# Substitutions in a minibinder for Cys-tRNA(Pro)/Cys-tRNA(Cys) deacylase

The target is Cys-tRNA(Pro)/Cys-tRNA(Cys) deacylase from Hoyosellaceae.

Target sequence: MTSPHINVLRAVDATGVNVAIHDHELFESPIRSPQDFADALGYQLSRITKAVFLRSKSSGHYAVAVCAMDRKLDFAAIADGLHQSTRMEVASAEELDRVVGYPKNGVSPLGLPSDVAVVVDEALLAESTVLIGGGAAGVELELAPADLVWASGARVAQIGVTS

Starting binder: DIEELDEIIDELRELGMEIKDPEEAREFREMPLEIQKLIVGNKGSEEDKKELLRKVREILDEMEEKFPEEMKRRRRRRR

Predicted complex (target, then binder):
């Protein structure tokens, strides 16, 4: 059984939000993709999120942007939502490891260092619950999108575009 | 002003984290989120900004009525 990263668990505890923990290993069928995960839960892909670790080209500040798996991130909109003067860019794998310490396939918007901003796509607020990374590969948290915003301290913006 | 809204959201989140009663805390949380939804809906025109600020004032007034002790602490922090 895979547990969420301790920093994610601490964030859940500190903010009092309710989550359901989903360990991919406990599913009857193998989970090899976000679509497999959505199918196993009986959810649309729009409830499965992706989190991307970004850096501002102008300031060097870091952020995590969250949107539904079936959308593309609009990096200019992310910059606008975070009051950055230039477009955000994907931070390197080395930066992710050093600054955050989550694996790339398990990035969570929860439990981040206080100087890492979070921005959440407004479209997620229309879902009853969403799935976010647990800070570790193969484990995700299910929670209400309002609780995601609360627990992460996220700004809400229109940052996901339909593809 | 618009930049002050980000500070207000952060302040309200901090105040809400201090609420011990779970039901009261849950009710409090929804109001900063409503402010964020209003900001997202703003088109940036002068008229849109005035309407945004009016609606945010209404939310803050409601919070003063529902959470007078919490909002009193906010006023002390702002002087």
């Amino acid at each position: 059984m895979t547990s969420p990263h301790i920093n994610v668990l601490r964030a859940v505890d500190a903010t009092g939000v309710n989550v359901a923990i989903h360990d991919h290993e406990l599913f009857e069928s193998p989970i090899r993709s976000p679509q497999d995960f959505a199918d196993a839960l009986g959810y649309q892909l729009s409830r499965i999120t992706k989190a991307v670790f970004l850096r501002s080209k102008s300031s060097g500040h870091y952020a995590v942007a969250v949107c539904a798996m079936d959308r593309k991130l609009d990096f200019a909109a992310i910059a606008d939502g975070l009051h950055q003067s230039t477009r955000m860019e994907v931070a390197s794998a080395e930066e992710l490891d050093r600054v955050v310490g989550y694996p790339k396939n398990g990035v969570s918007p929860l439990g981040l260092p206080s100087d890492v901003a979070v921005v959440v796509d407004e479209a997620l607020l229309a879902e009853s619950t969403v799935l976010i990374g647990g800070g570790a590969a193969g484990v995700e948290l299910e929670l209400a999108p309002a609780d995601l915003v609360w627990a992460s301290g996220a700004r809400v913006a229109q940052i996901g575009v339909t593809s | 002003d618009i930049e002050e809204l980000d500070e207000i959201i952060d302040e309200l989140r901090e105040l809400g984290m201090e609420i011990k009663d779970p039901e009261e805390a849950r009710e409090f949380r929804e109001m900063p989120l409503e402010i964020q939804k209003l900001i997202v809906g703003n088109k940036g025109s002068e008229e849109d900004k005035k309407e945004l600020l009016r609606k945010v004032r209404e939310i803050l007034d409601e919070m003063e009525e529902k959470f007078p002790e919490e909002m009193k602490r906010r006023r002390r922090r702002r002087r």

Every structure and outcome here comes from a model's prediction, not from an experiment.

## Asp6Glu and Glu30Tyr

Q: In binder helix 1, Asp6 hydrogen-bonds to target His83 and Arg155, also forming a salt bridge with the latter. Glu30, in helix 2, has no lasting contact. Do Asp6Glu and Glu30Tyr improve affinity?

A: No, predicted affinity drops. Glu6 keeps both partners but loses a backbone hydrogen bond with Arg155, while Tyr30 meets target Ala146. Either substitution could be responsible.

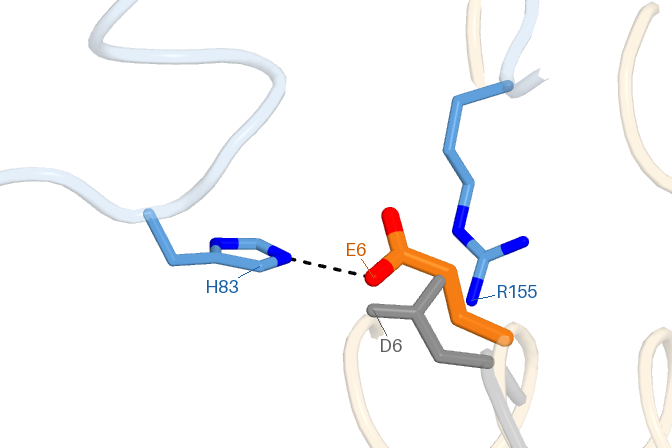
Asp6Glu beside target His83 and Arg155, with the old side chain gray, the new orange and target residues blue. Only one of the repeated predictions is pictured each time, with dashes for its possible hydrogen bonds; some don't hold up in repeat predictions, and the text doesn't count them.

## Lys20Glu

Q: Lys20 sits in a binder loop without consistently touching the target. Is Lys20Glu likely to hurt the interaction?

A: Yes, the model expects it to. Glu20 finds no partner either, so contacts don't explain the cost of reversing this charge.

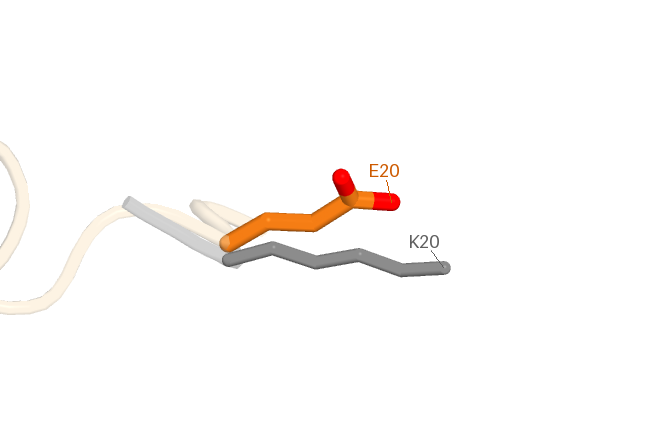
Lys20Glu, with no target residue close enough to draw.

## Val40Leu

Q: Val40, in binder helix 2, rests against target Glu122, Val156 and Gln158. What does Val40Leu do to binding?

A: It impairs predicted binding. Leu40 trades Gln158 for target Ala157. Binder Leu33 and Lys37 both lose target Leu125, and Leu33 also loses target Val149. The longer side chain may prop the helix away from the surface.

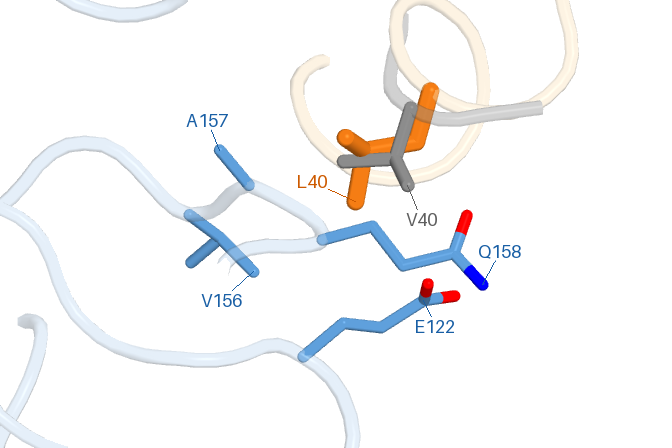
Val40Leu among target Glu122, Val156, Ala157 and Gln158.

## Asp10Phe, Leu33Phe and Gln36His

Q: Binder Asp10 pairs with target Arg155. In helix 2, Leu33 contacts target Leu125, Ala146 and Val149, and Gln36 hydrogen-bonds to the target backbone at Ala154 and Val156. Do Asp10Phe, Leu33Phe and Gln36His leave binding intact?

A: No, predicted binding suffers badly, and the mutant cannot be placed reliably. Lost charge, crowding or broken hydrogen bonds could each contribute.

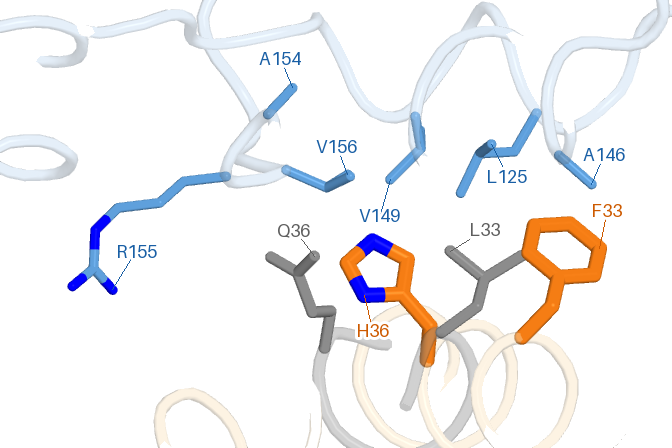
Leu33Phe and Gln36His near target Leu125, Val149, Ala154 and Val156.

## Ile9Trp, Leu12Val and Met17Trp

Q: Along binder helix 1, Ile9 grazes target Arg155, Leu12 brushes target Trp150, and Met17 lies against target Thr15 and Trp150. Do Ile9Trp, Leu12Val and Met17Trp improve affinity?

A: No, computed affinity falls sharply, with no convincing arrangement of the complex. Two tryptophans may be too bulky for this face.

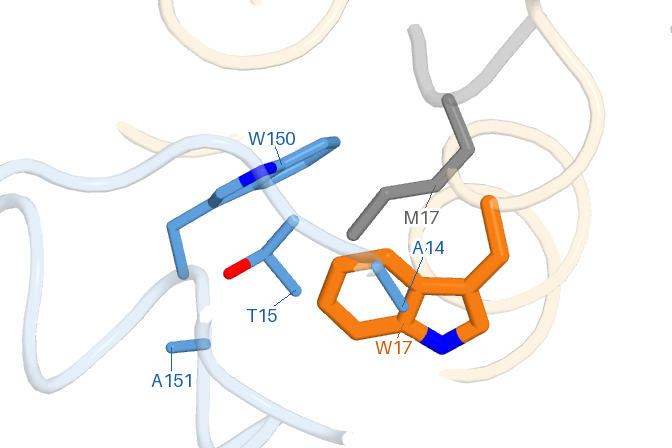
Met17Trp near target Thr15 and Trp150.

## Asp6Glu, Ile9Ser and Leu12Ile

Q: Binder Asp6 holds target His83 and Arg155, while Ile9 and Leu12 only skim the target. Are Asp6Glu, Ile9Ser and Leu12Ile likely to hurt?

A: Yes, the predicted damage is large. Glu6 keeps both partners, but Ser9 and Ile12 make no regular contact. Small, polar serine might weaken the binder's own packing, though this mutant doesn't isolate it.

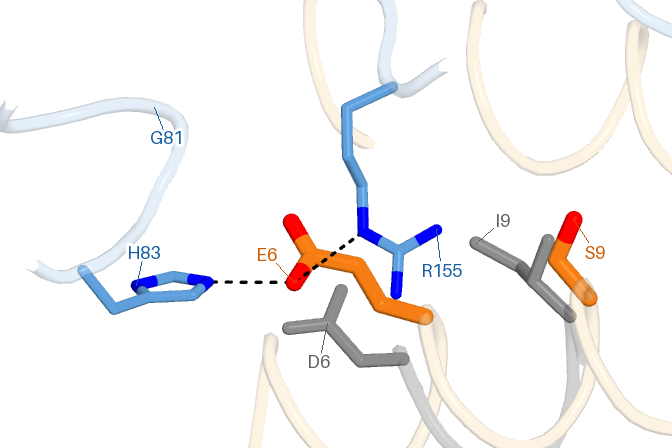
Asp6Glu and Ile9Ser near target Gly81, His83 and Arg155.

## Asp6Glu and Leu53Tyr

Q: Binder Asp6 engages target His83 and Arg155, whereas Leu53, in helix 3, has no target partner. What do Asp6Glu and Leu53Tyr do?

A: They enhance modelled binding, and this mutant becomes the parent. Glu6 packs against both partners while retaining the His83 hydrogen bond and the salt bridge, and binder Glu3 now reaches His83. Tyr53 stays off the interface. Glutamate's extra reach may help, but it also appears in two weaker mutants, so the credit belongs to the pair.

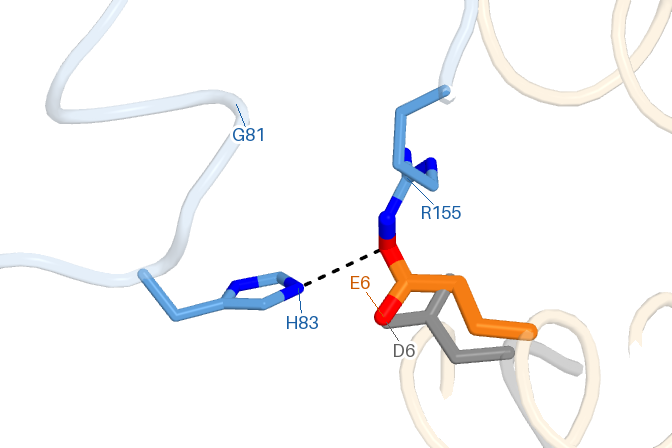
Asp6Glu near target Gly81, His83 and Arg155.

## Arg13Ala, Met17Tyr and Gln36Ile

Q: Binder Arg13, in helix 1, hydrogen-bonds to the target backbone at Trp150 and Ala151, as Gln36 does at Ala154 and Val156. Binder Met17 touches target Thr15 and Trp150. Do Arg13Ala, Met17Tyr and Gln36Ile leave binding intact?

A: No, predicted binding is much weaker, and the binder sits differently. Ala13 meets target Val90, Tyr17 lands by target Val52, Phe53 and Lys104, and Ile36 has no partner. Removing both side chains that grip the backbone plausibly releases the original pose.

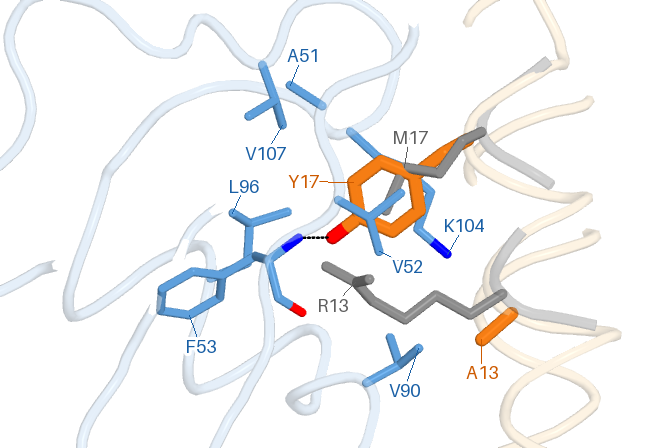
Met17Tyr and Arg13Ala near target Val52, Phe53, Val90 and Lys104, with the parent overlaid on the mutant's pose.

## Gly41Lys

Q: Gly41, in binder helix 2, makes no sustained target contact. Does Gly41Lys improve affinity?

A: Yes, predicted affinity improves, and Lys41 joins the parent. It has no target partner either, but binder Gln36 regains packing against target Arg155. Lysine favors helices more than glycine does, so it may steady this one.

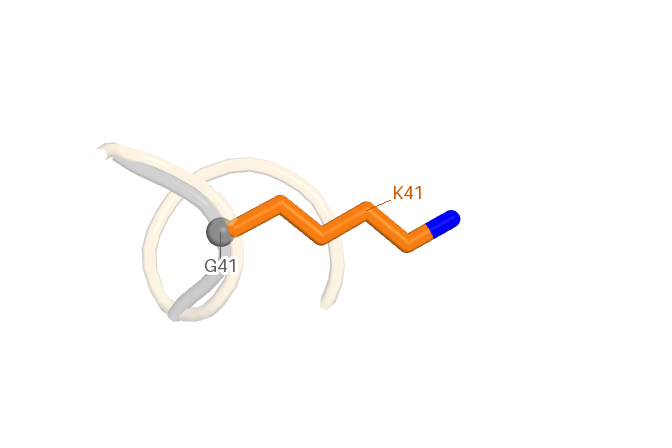
Gly41Lys, with no target residue in drawing range.

## Met17Leu

Q: Binder Met17 nestles against target Thr15 and Trp150. Is Met17Leu likely to hurt the interaction?

A: Yes, severely, according to the model. Leu17 touches the same residues, while binder Gln36 loses its packing against target Arg155. That hardly explains so large a drop, though branched leucine may fit less comfortably than flexible methionine.

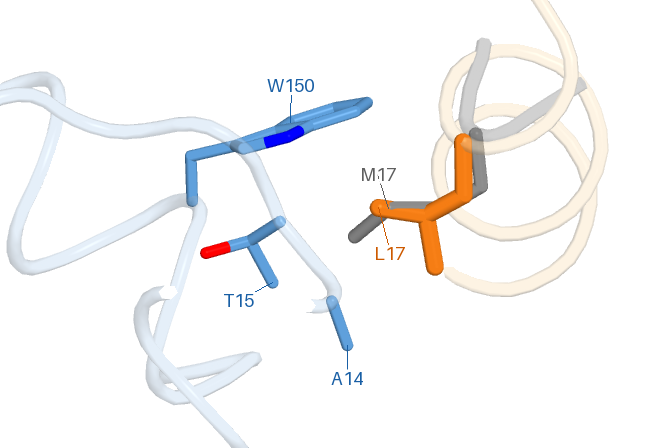
Met17Leu beside target Ala14, Thr15 and Trp150.

## Ile2Tyr and Glu6Thr

Q: Early in binder helix 1, Ile2 brushes target His83, and Glu6 bonds with target His83 and Arg155. What do Ile2Tyr and Glu6Thr do?

A: They impair computed binding. Thr6 merely rests against Arg155, Tyr2 has no stable contact, and binder Glu3 loses His83. Short, neutral threonine cannot form the salt bridge, which probably contributes.

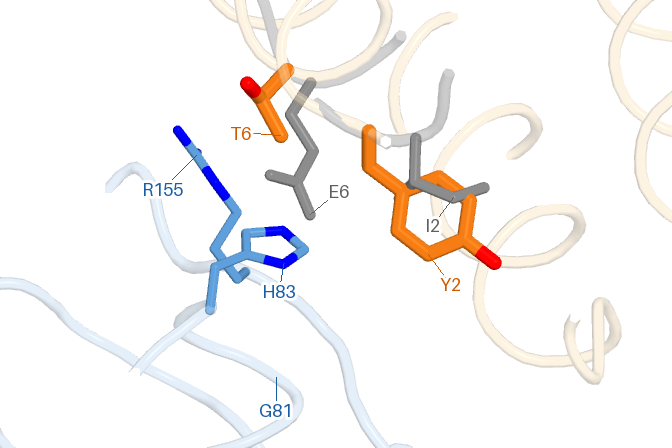
Glu6Thr and Ile2Tyr near target Gly81, His83 and Arg155.

## Ala25Ser

Q: Ala25, in binder helix 2, has no regular target partner. Does Ala25Ser leave binding intact?

A: No, predicted binding is greatly impaired, and no dependable pose emerges. Contacts offer no explanation, but serine's hydroxyl and weaker helix preference might disturb the fold.

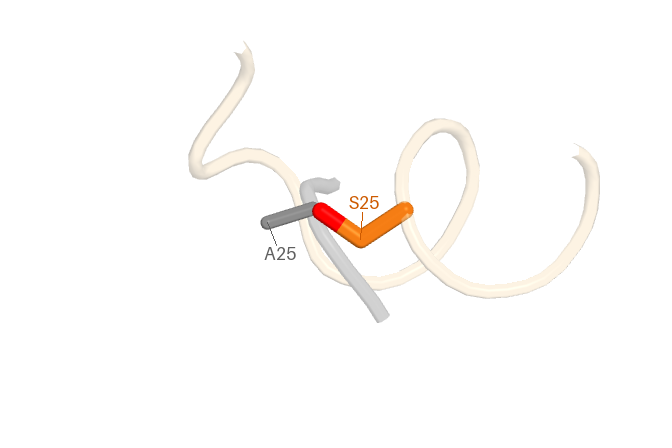
Ala25Ser overlaid on the parent's pose, with no target residue near enough to show.

## Glu3His, Gly16Ser and Gln36Lys

Q: Binder Glu3 touches target His83, Gly16 grazes target Trp150, and Gln36 bonds to the backbone of target Ala154 and Val156. Do Glu3His, Gly16Ser and Gln36Lys improve affinity?

A: No, modelled affinity drops steeply, leaving the binder's placement uncertain. One suspect is lysine, which cannot both donate and accept hydrogen bonds as glutamine does, and which brings positive charge near target Arg155.

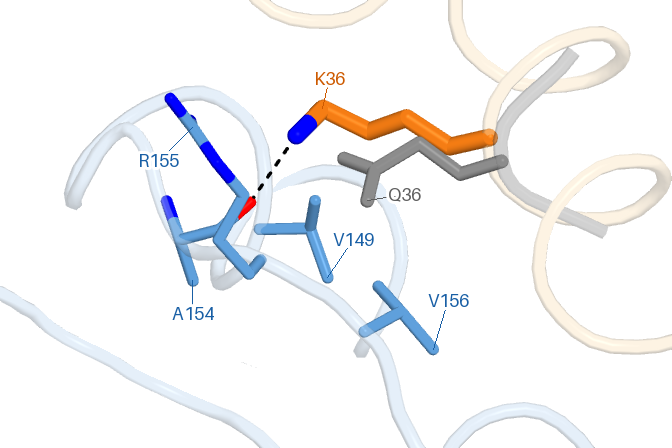
Gln36Lys near target Val149, Ala154, Arg155 and Val156.

## Val40Glu

Q: Binder Val40 sits against target Glu122, Val156 and Gln158. Is Val40Glu likely to hurt?

A: Yes, the expected loss is large, and the model cannot settle on a pose. Glutamate probably puts an unwelcome negative charge beside acidic Glu122 and nonpolar Val156.

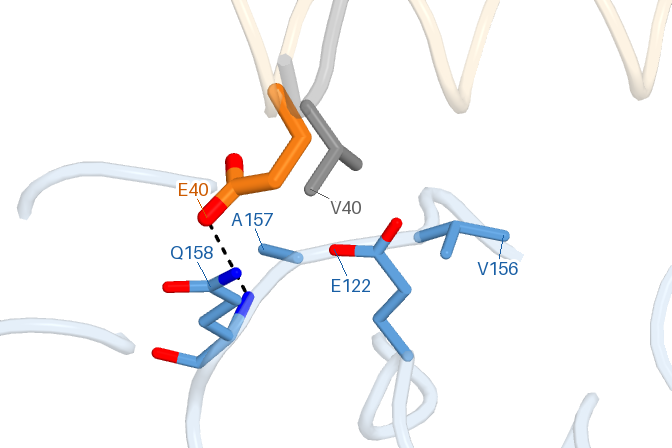
Val40Glu among target Glu122, Val156, Ala157 and Gln158.

## Met17Arg

Q: Binder Met17 offers a nonpolar surface to target Thr15 and Trp150. What does Met17Arg do to binding?

A: It weakens predicted binding. Arg17 contacts Trp150 and bonds to its backbone but loses Thr15. Binder Arg13 shifts its backbone bonds from target Trp150 and Ala151 to Gly153 and Ala154, approaching target Arg155. The new arginine seems to displace its neighbor toward a like charge.

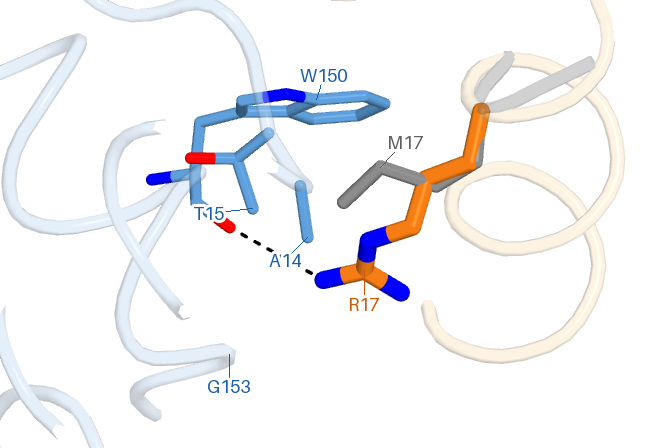
Met17Arg near target Thr15, Trp150 and Gly153.

## Ile9Val, Arg13His and Glu70Val

Q: Binder Ile9 skims target Arg155, Arg13 bonds to the backbone of target Trp150 and Ala151, and Glu70, in helix 4, has no target partner. Do Ile9Val, Arg13His and Glu70Val leave binding intact?

A: Yes, and predicted binding improves, so all three enter the parent. His13 keeps the packing and backbone bond with Trp150 but gives up target Ala151 and Gly153. Val9 still only skims, and Val70 stays off the interface. The contacts don't explain the gain or single out one substitution.

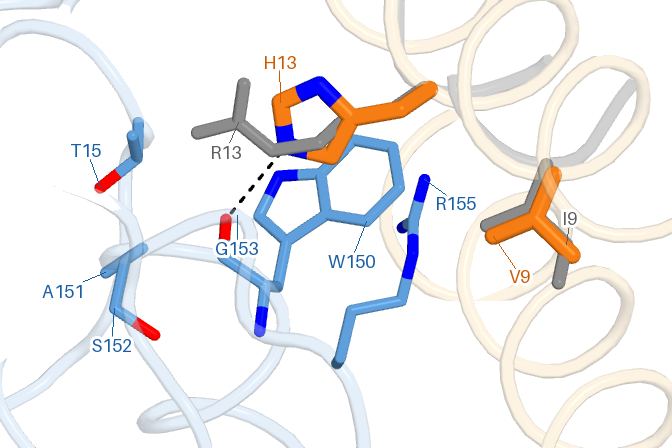
Arg13His and Ile9Val near target Trp150, Ala151, Gly153 and Arg155.

## Met17Leu, Glu30Tyr and Pro32Leu

Q: Binder Met17 contacts target Thr15 and Trp150. In helix 2, Glu30 has no target partner and Pro32 just reaches Trp150. Do Met17Leu, Glu30Tyr and Pro32Leu improve affinity?

A: No, computed affinity drops. Leu17 keeps both contacts, Tyr30 meets target Ala146, and Leu32 presses against Trp150. However, binder Arg29 and Gln36 lose backbone bonds to target Thr15 and Val156, respectively. The added packing apparently fails to compensate.

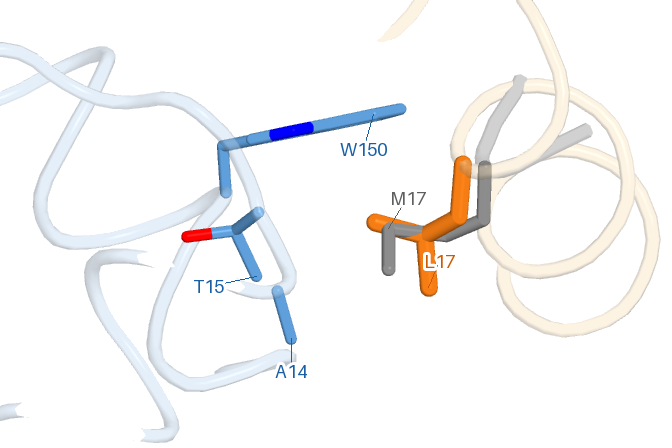
Met17Leu near target Ala14, Thr15 and Trp150.

## Met17Leu, Glu18Gly and Ala25Ser

Q: Binder Met17 touches target Thr15 and Trp150, while binder Glu18 and Ala25 lack lasting target contacts. Are Met17Leu, Glu18Gly and Ala25Ser likely to hurt?

A: Yes, the predicted interaction is far weaker. Leu17 retains only Trp150, and Gly18 and Ser25 gain no partners. Met17Leu and Ala25Ser are each costly alone in an earlier parent, and glycine may further loosen helix 1.

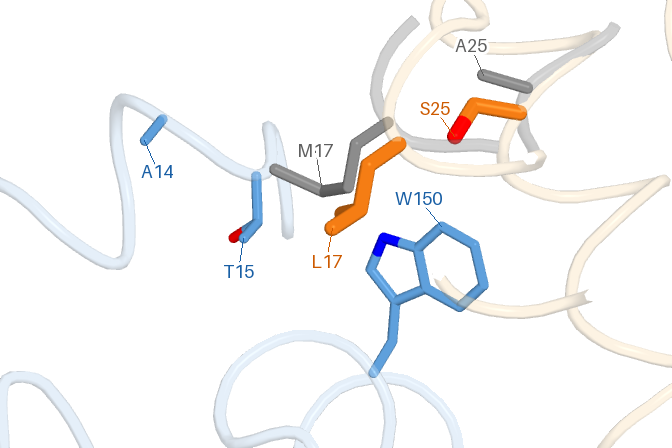
Met17Leu and Ala25Ser with target Ala14, Thr15 and Trp150.

## What this target wants

The best design carries Asp6Glu, Ile9Val, Arg13His, Gly41Lys, Leu53Tyr and Glu70Val. It is predicted to bind far better than the starting binder, with a confidently modelled interface.

Final binder: DIEELEEIVDELHELGMEIKDPEEAREFREMPLEIQKLIVKNKGSEEDKKELYRKVREILDEMEEKFPEVMKRRRRRRR

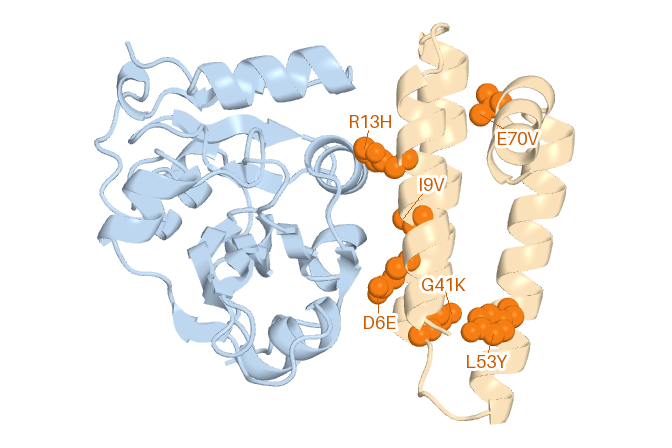
The final complex, with the target pale blue, the binder pale orange and substituted side chains as orange spheres.

In binder helix 1, the predictions favor acidic Glu6 and Asp10 facing target Arg155, with Glu6 and Glu3 also reaching target His83. Target Trp150 is best served by methionine at binder position 17 and a side chain at 13, such as histidine, that both packs and bonds to its backbone.

In helix 2, the favored design pairs Arg29 with target Asp147, lays Leu33 and Lys37 against target Leu125, and uses Gln36's amide to hold the backbone of target Ala154 and Val156, although none of these is tested alone. Binder position 40 does best with compact, nonpolar valine, and lysine beats glycine at 41, possibly by supporting the helix.

The predictions argue against leucine or arginine at binder position 17, extra bulk or negative charge at 40, and serine at 25, even though it lies off the interface. Every combination that replaces Gln36 also fares much worse.